Biochemist: The target is a rhodanese domain-containing protein from Dikarya, possibly just one domain of it.

Target sequence: MANVSDLKYITVATLREWLKKGKSASNDKFAIVDVRDSDYAGGHIKGCLHFPSGNFYNSLSELKDTLVQRNARDVVIHCAMSQSRAPKAALTFMKETAGLEHPFRVWVLKGGFTKWVMEYGEDSEVTEDYDRRFWDDDY

Starting minibinder: MSREEKRIFVRAYLIQLIDAGEYAKNRDPELAKEAEETIEGARKILNDPDFGNPKAKFKLKLDGEEKEYTVEELYEARRQMRRLIRRFYRRANR

The two are predicted to dock like this:
Amino acid sequence: MANVSDLKYITVATLREWLKKGKSASNDKFAIVDVRDSDYAGGHIKGCLHFPSGNFYNSLSELKDTLVQRNARDVVIHCAMSQSRAPKAALTFMKETAGLEHPFRVWVLKGGFTKWVMEYGEDSEVTEDYDRRFWDDDY
Amino acid sequence: MSREEKRIFVRAYLIQLIDAGEYAKNRDPELAKEAEETIEGARKILNDPDFGNPKAKFKLKLDGEEKEYTVEELYEARRQMRRLIRRFYRRANR
């Protein structure tokens, strides 16, 4: 049974290297799953799949099929801060995919999209739809 | 910035307030009451059928003071909302 102590974390720097390289640290294909709800604003990580946390369980079949179709072995899950919604989604995903023919390595992106955008928001090679107006207090 | 864009941003900030409040209330007993009040207030606004009405006013407590805001006024208070979000996460992680 998956529990909080089973969660593994990846830093924004490591994920950026995966994006630049096109492969995970294991030389596998990977996917990024953004579970933000209506706060999916101010940009997102290039190429991410958007599966809102509020309907995450009901979306798992679609998510699994997408990941299998892409042959993704590493799955990076994040929300805005990766403190609540993303850990929960990761645990749900691990529990519901245990024992499948297609094993996954599951990661939570430390700091979530907020940390990502702070470091890489203006880099259009790794961030899509960046909107400074959402993030900049002085705007 | 259009009225619709402001509404999108305000909705996003309120969702993040709820998320931060939920996190804080489970980890810091001193914040629990404030976090519960913030969660309740933000949820009421998001679930209000008048959210799209530019003249409607909504109660929210920011910086220790409960006021009534239109959605545009909430956008103008975005710095206060972001500060509260950061404070909830910072305190809960101590």
């Amino acid at each position: 049974m998956a529990n909080v102590s089973d969660l593994k974390y990846i830093t924004v720097a490591t994920l950026r290297e995966w994006l630049k390289k096109g492969k995970s640290a294991s030389n596998d294909k990977f996917a990024i799953v953004d579970v933000r709800d209506s706060d999916y604003a101010g940009g997102h990580i290039k190429g991410c799949l958007h599966f809102p946390s509020g309907n995450f369980y009901n979306s798992l079949s679609e998510l699994k099929d997408t990941l299998v179709q892409r042959n993704a072995r590493d799955v990076v899950i994040h929300c805005a801060m990766s403190q609540s919604r993303a850990p929960k989604a990761a645990l749900t995903f691990m529990k519901e995919t245990a024992g499948l023919e297609h094993p996954f390595r599951v990661w939570v992106l430390k700091g979530g999209f907020t940390k990502w955008v702070m470091e890489y928001g203006e880099d259009s090679e790794v961030t899509e739809d960046y909107d400074r107006r959402f993030w900049d207090d002085d705007y | 910035m259009s009225r619709e864009e402001k509404r999108i941003f305000v909705r996003a900030y309120l969702i993040q307030l709820i998320d931060a409040g939920e996190y804080a209330k489970n980890r810091d007993p001193e914040l629990a009451k404030e976090a519960e009040e913030t969660i309740e207030g933000a949820r009421k606004i998001l679930n209000d059928p008048d959210f799209g009405n530019p003249k409607a006013k909504f109660k929210l407590k920011l910086d220790g003071e409960e006021k009534e805001y239109t959605v545009e006024e909430l956008y103008e208070a975005r710095r206060q909302m972001r500060r509260l979000i950061r404070r909830f996460y910072r305190r809960a992680n101590r």

What is the site like?

Structural biologist: It is largely acidic loops, including target D37 to D39 and D136 to D138, with hydrophobic M81 and F134 and basic R85 and R133. Binder helices 1 and 3 lie against it. All structures and binding outcomes here are computational estimates, and none has been measured.

Biochemist: Each design is compared with the reference, the best so far, and residues are the binder's unless assigned to the target. I15, in helix 1, rests against target D39. Which way does affinity move with I15T?

Structural biologist: Sharply upward, in the prediction. T15 touches target S38 as well as D39, and a small hydroxyl-bearing side chain probably suits this polar loop better. This design becomes the reference.

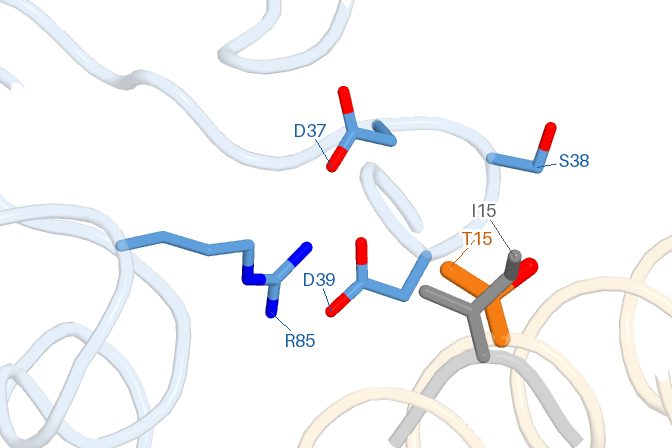
I15T near target S38, D39 and R85, with the old side chain gray, the new one orange and target residues blue. These views use one predicted model apiece and draw its polar contacts as dashes; the discussion ignores those that don't recur across predictions.

Biochemist: R11, in helix 1, leans on target S38. Should R11K keep, gain or lose binding?

Structural biologist: It is expected to keep it. Lysine, also long and positive, makes the same contact. The reference stands.

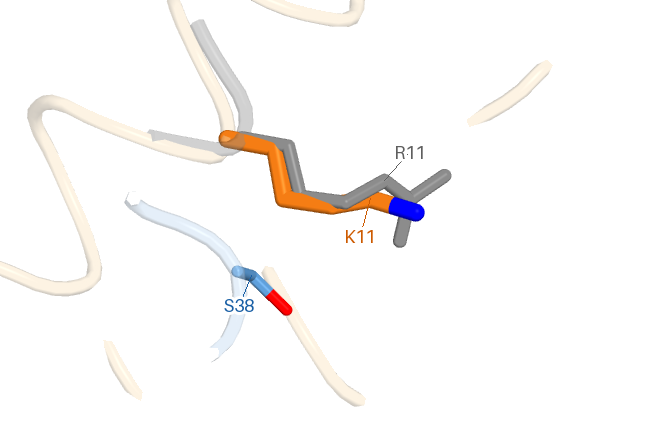
R11K beside target S38.

Biochemist: Q16 in helix 1 touches target D39. In helix 3, R86 pairs with target D137, and Y89 covers target M81 and Q83. What is expected of Q16L, R86E and Y89L together?

Structural biologist: Likely impaired binding. L16 adds target M81 and F134, but E86 gives up the salt bridge and L89 retains only M81. The lost polar contacts may outweigh the hydrophobic gains.

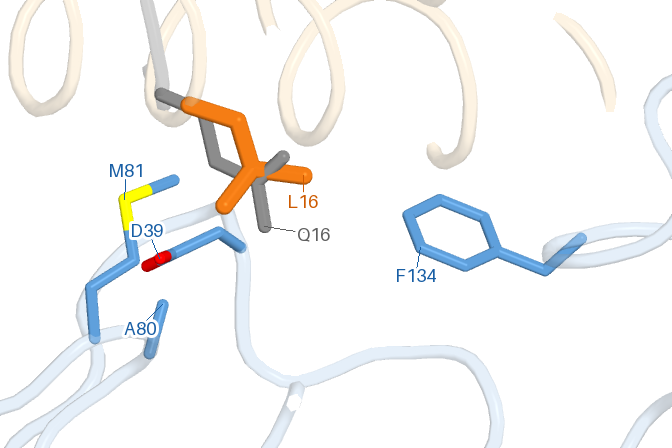
Q16L among target D39, M81 and F134.

Biochemist: In helix 1, Y13 hydrogen-bonds to the target F134 backbone and Y23 to target Q83. R82, in helix 3, bonds to that same backbone and pairs with target D137. Does combining Y13M, Y23T and R82K lose or gain affinity?

Structural biologist: It loses heavily in the prediction, and no binding arrangement can be placed reliably. Disturbing several anchors at once may be responsible.

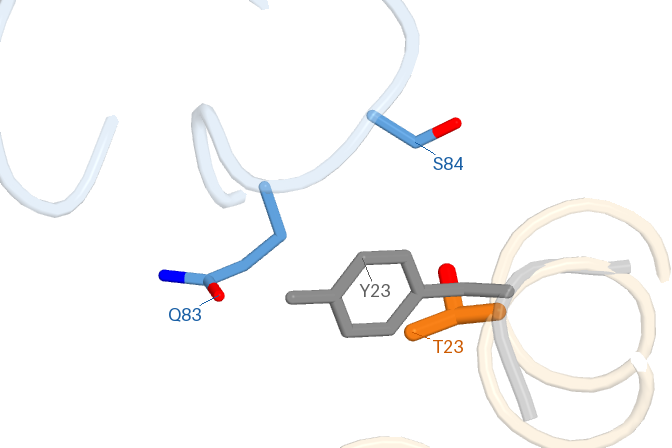
Y23T near target Q83 and S84, with the variant overlaid on the earlier design's pose.

Biochemist: M1, in the N-terminal loop, lies against target R133. Where does M1S take affinity?

Structural biologist: Predicted affinity stays put. Serine hydrogen-bonds to target R133, perhaps an even trade for the packing. M1 stays.

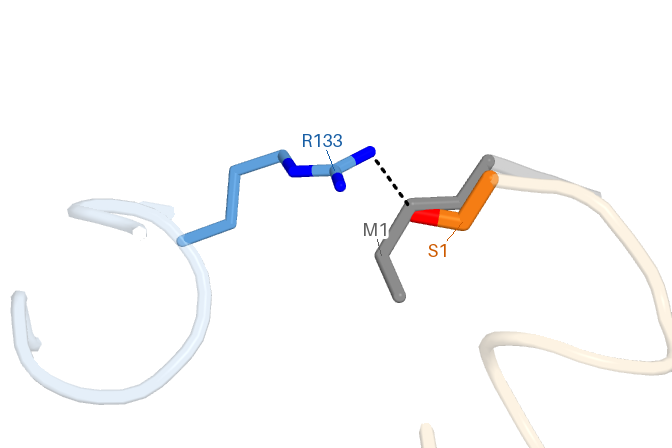
M1S beside target R133.

Biochemist: Does Q16E, at the glutamine touching target D39, keep, gain or lose binding?

Structural biologist: It is likely to lose a great deal. E16 reaches target A80 but sets a negative charge beside D39. The shape hardly changes, so repulsion is the probable cause.

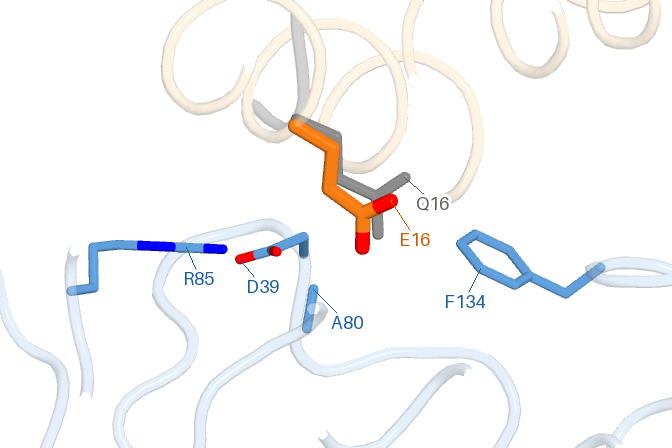
Q16E near target D39 and A80.

Biochemist: Y13 holds target F134, R86 pairs with target D137, and Y89 covers target M81 and Q83. How do Y13H, R86F and Y89F compare with the reference?

Structural biologist: Binding is likely much impaired. F89 preserves the packing, but H13 has no lasting target contact and F86 trades its salt bridge for target M81. Positions 13 and 86 are the likelier culprits.

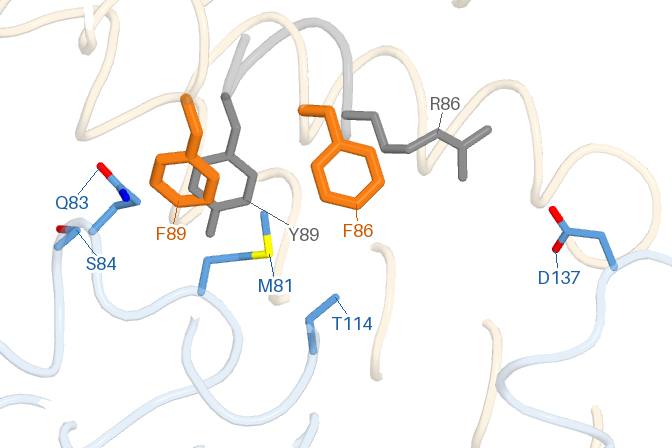
Y89F and R86F near target M81, Q83 and D137.

Biochemist: In helix 1, F9 touches target R133 and F134, A12 touches target D39 and F134, and Y13 holds F134 too. Is affinity lost or gained with F9M, A12G and Y13K?

Structural biologist: Lost, by prediction. M9 retains only target F134, G12 merely grazes target S38 and D39, and K13 turns to target D137. That salt bridge apparently cannot repay the thinner packing, and glycine may also weaken the helix.

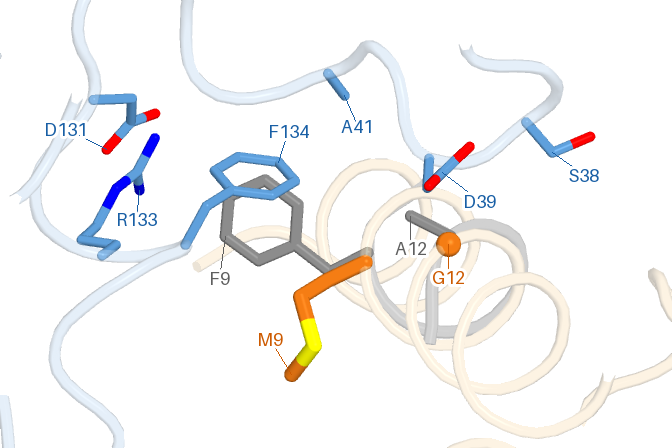
A12G and F9M near target D39, R133 and F134.

Biochemist: R11, Y13 and R86 meet target S38, F134 and D137, respectively. Which way does affinity go with R11L, Y13N and R86K?

Structural biologist: Steeply downward, as modelled. L11 only brushes target S38, while N13 and K86 find no steady partner. Shorter side chains may lack the reach, though their effects cannot be separated.

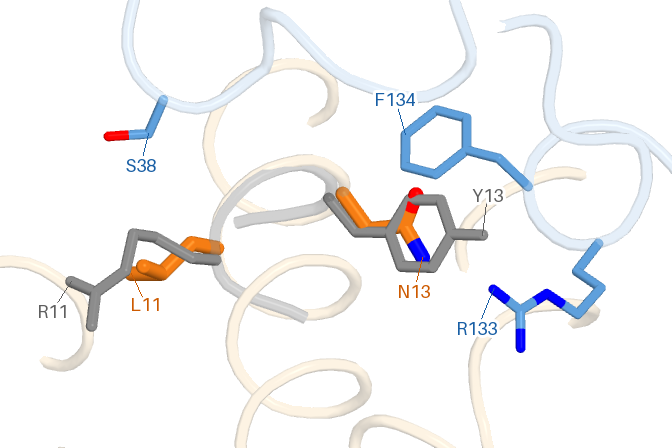
Y13N and R11L near target S38, R133 and F134.

Biochemist: T15 touches target S38 and D39, while loop residues D50 and D63 make no regular target contact. Do T15I, D50N and D63N keep, gain or lose binding?

Structural biologist: A large loss is likely. I15 touches the same pair and both asparagines stay uninvolved, so contacts alone don't explain it. It fits the earlier preference for threonine, although the loop substitutions could contribute.

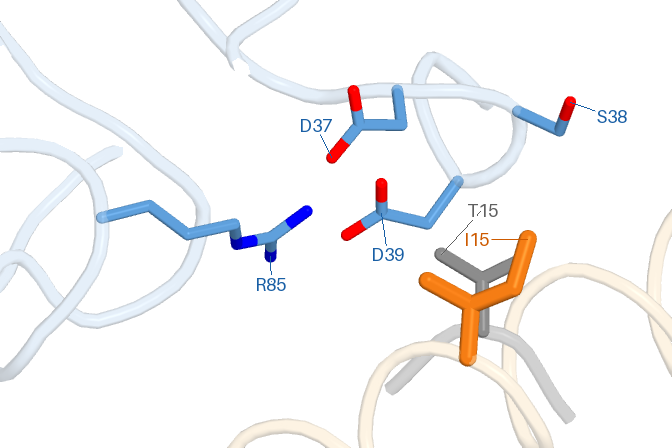
T15I beside target S38 and D39.

Biochemist: What is expected of Y89H, at the ring covering target M81 and Q83?

Structural biologist: Likely comparable binding. H89 keeps both contacts and hydrogen-bonds to target Q83, while Y23 loses its own bond there, perhaps evening things out. Y89 stays.

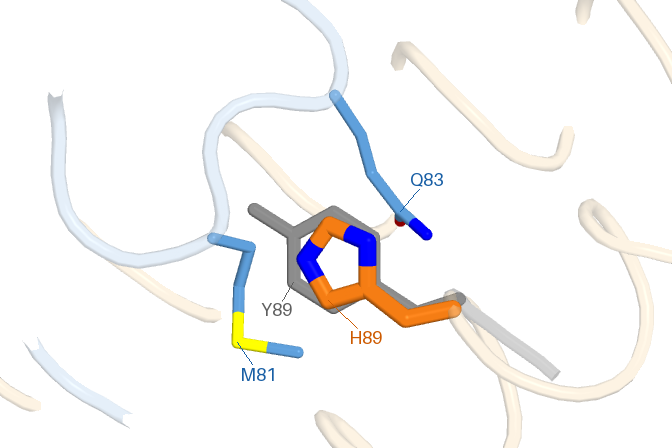
Y89H against target M81 and Q83.

Biochemist: Y13 both packs against target F134 and bonds to its backbone. Does Y13M alone lose or gain affinity?

Structural biologist: It loses predicted affinity. M13 makes no persistent contact, and A12 also slips off target F134. Tyrosine's ring and hydroxyl together seem to secure this patch, consistent with every other replacement here.

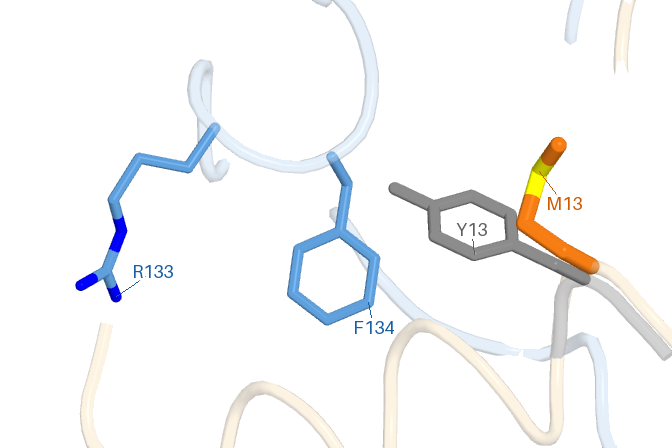
Y13M near target R133 and F134.

Biochemist: A12 sits against target D39 and F134, T15 against target S38 and D39, and N93, in helix 3, hydrogen-bonds to target Q83. Where does affinity go with A12K, T15F and N93T?

Structural biologist: Far downward in the prediction, with no dependable model of the complex. Bulky residues at 12 and 15 might crowd the target loop, but no single substitution can be blamed.

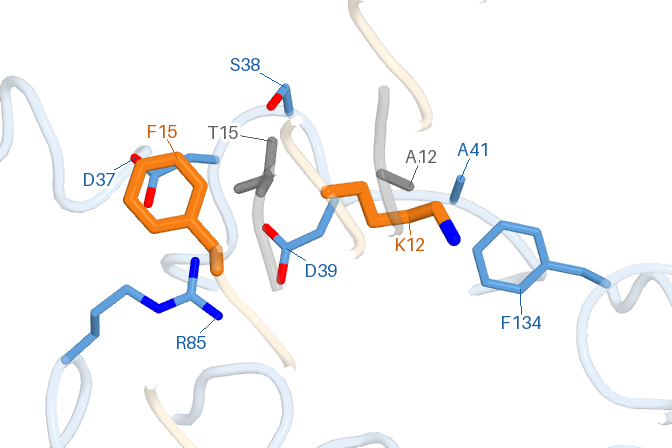
T15F and A12K near target S38, D39 and F134.

Biochemist: R78, in helix 3, bonds to the target Y139 backbone. D50 in its loop and R91 in helix 3 have no steady target partner. Should D50L, R78K and R91E keep, gain or lose binding?

Structural biologist: They are likely to gain it. K78 bonds to the backbones of target R133 and D136 and touches D137, R79 pairs with target D138, and L50 and E91 remain out of contact. Lysine may fit among the backbone carbonyls better, but its share isn't isolated. All three enter the reference.

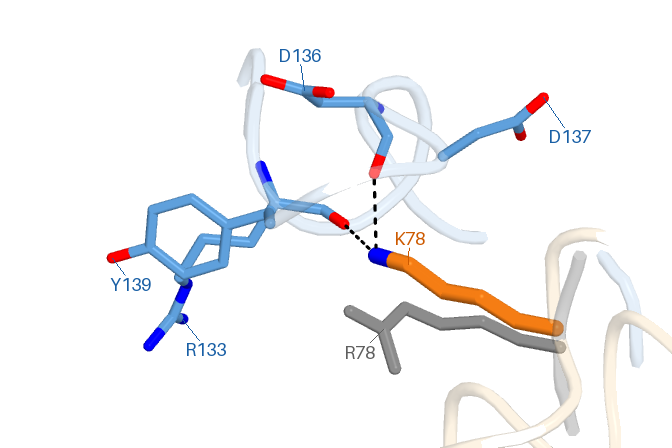
R78K near target R133, D136, D137 and Y139.

Biochemist: R86 still forms a salt bridge with target D137. How does R86F alone compare?

Structural biologist: Binding is likely impaired. F86 touches target M81 and T114, which apparently cannot replace the charge pair. Lysine and glutamate also lost that bridge, suggesting that both arginine's charge and its reach matter.

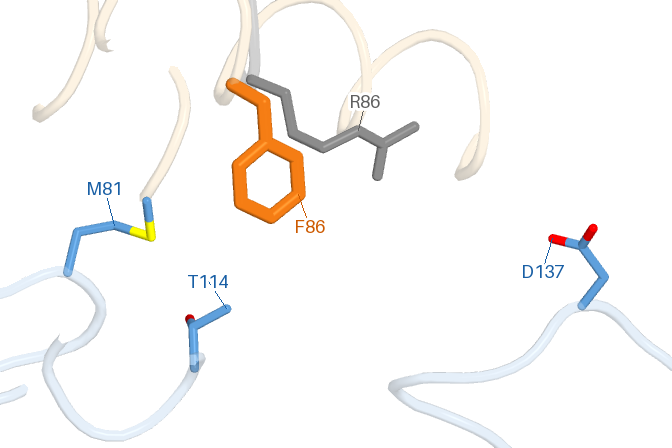
R86F near target M81, T114 and D137.

Biochemist: R83, in helix 3, has no consistent target contact. Does R83E lose or gain affinity?

Structural biologist: It gains, by prediction, although E83 lies near the like-charged target D137, so its own contacts offer no explanation. Y75 and K78 gain bonds to the target Y139 backbone, hinting at an indirect adjustment. This becomes the reference.

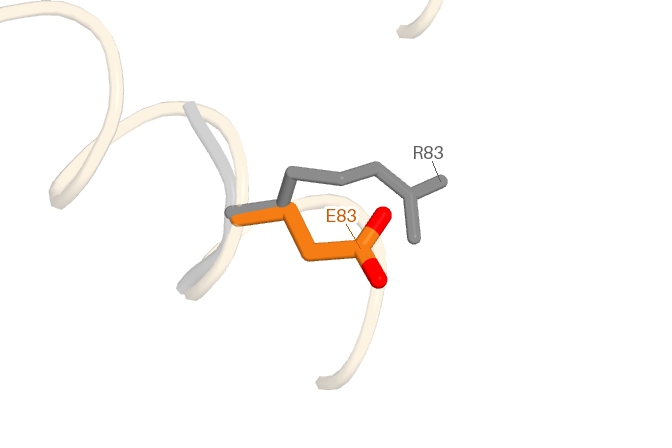
R83E, with no target residue close enough to be drawn.

Biochemist: R11 touches target S38, Q16 touches target D39, and Y23 bonds to target Q83. Which way do R11F, Q16R and Y23H move affinity?

Structural biologist: Strongly downward, as computed. F11 and H23 keep their contacts. R16 bonds to the backbones of target D39 and A41 but approaches positive target R36, while A12 and Y13 stop packing against target F134. The longer arginine may be dislodging helix 1.

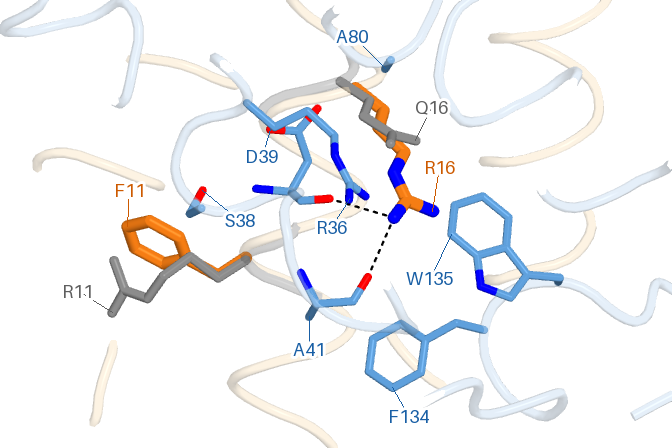
Q16R and R11F near target R36, S38, D39 and F134.

Biochemist: R82 now pairs with target D137, and touches target W135 and bonds to its backbone. Does R82Q keep, gain or lose binding?

Structural biologist: It is likely to lose binding. Q82 only rests against target D137, and K78 lets go of target Y139. A shorter, neutral side chain presumably cannot serve both charge and backbone.

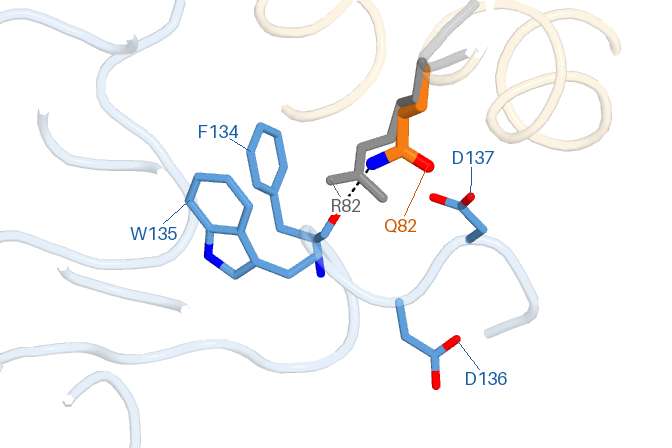
R82Q near target W135 and D137.

Biochemist: Which design is best overall?

Structural biologist: The one carrying I15T, D50L, R78K, R83E and R91E. It has a confidently modelled interface and is predicted to bind far better than the start.

Its sequence: MSREEKRIFVRAYLTQLIDAGEYAKNRDPELAKEAEETIEGARKILNDPLFGNPKAKFKLKLDGEEKEYTVEELYEAKRQMRELIRRFYREANR

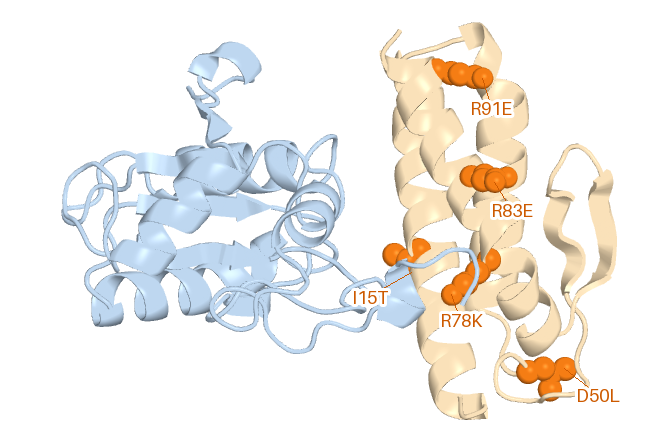
The final complex, with the target pale blue, the binder pale orange and side chains differing from the start as orange spheres.

Biochemist: What does this target want from a binder?

Structural biologist: On helix 1, the predictions favor tyrosine at 13, supported by F9 and a small A12, around target F134. Beside target D39 they favor threonine at 15 and neutral glutamine at 16. On helix 3, they favor arginines at 82 and 86 for target D137, with lysine at 78 possibly helping along the backbone. Glutamate at 83 is favored for unclear reasons. Serine at 1, lysine at 11 and histidine at 89 are tolerated.

The predictions argue against a negative charge at 16, large hydrophobic side chains at 15, replacing Y13, and exchanging the arginine salt bridges to target D137 for simple packing.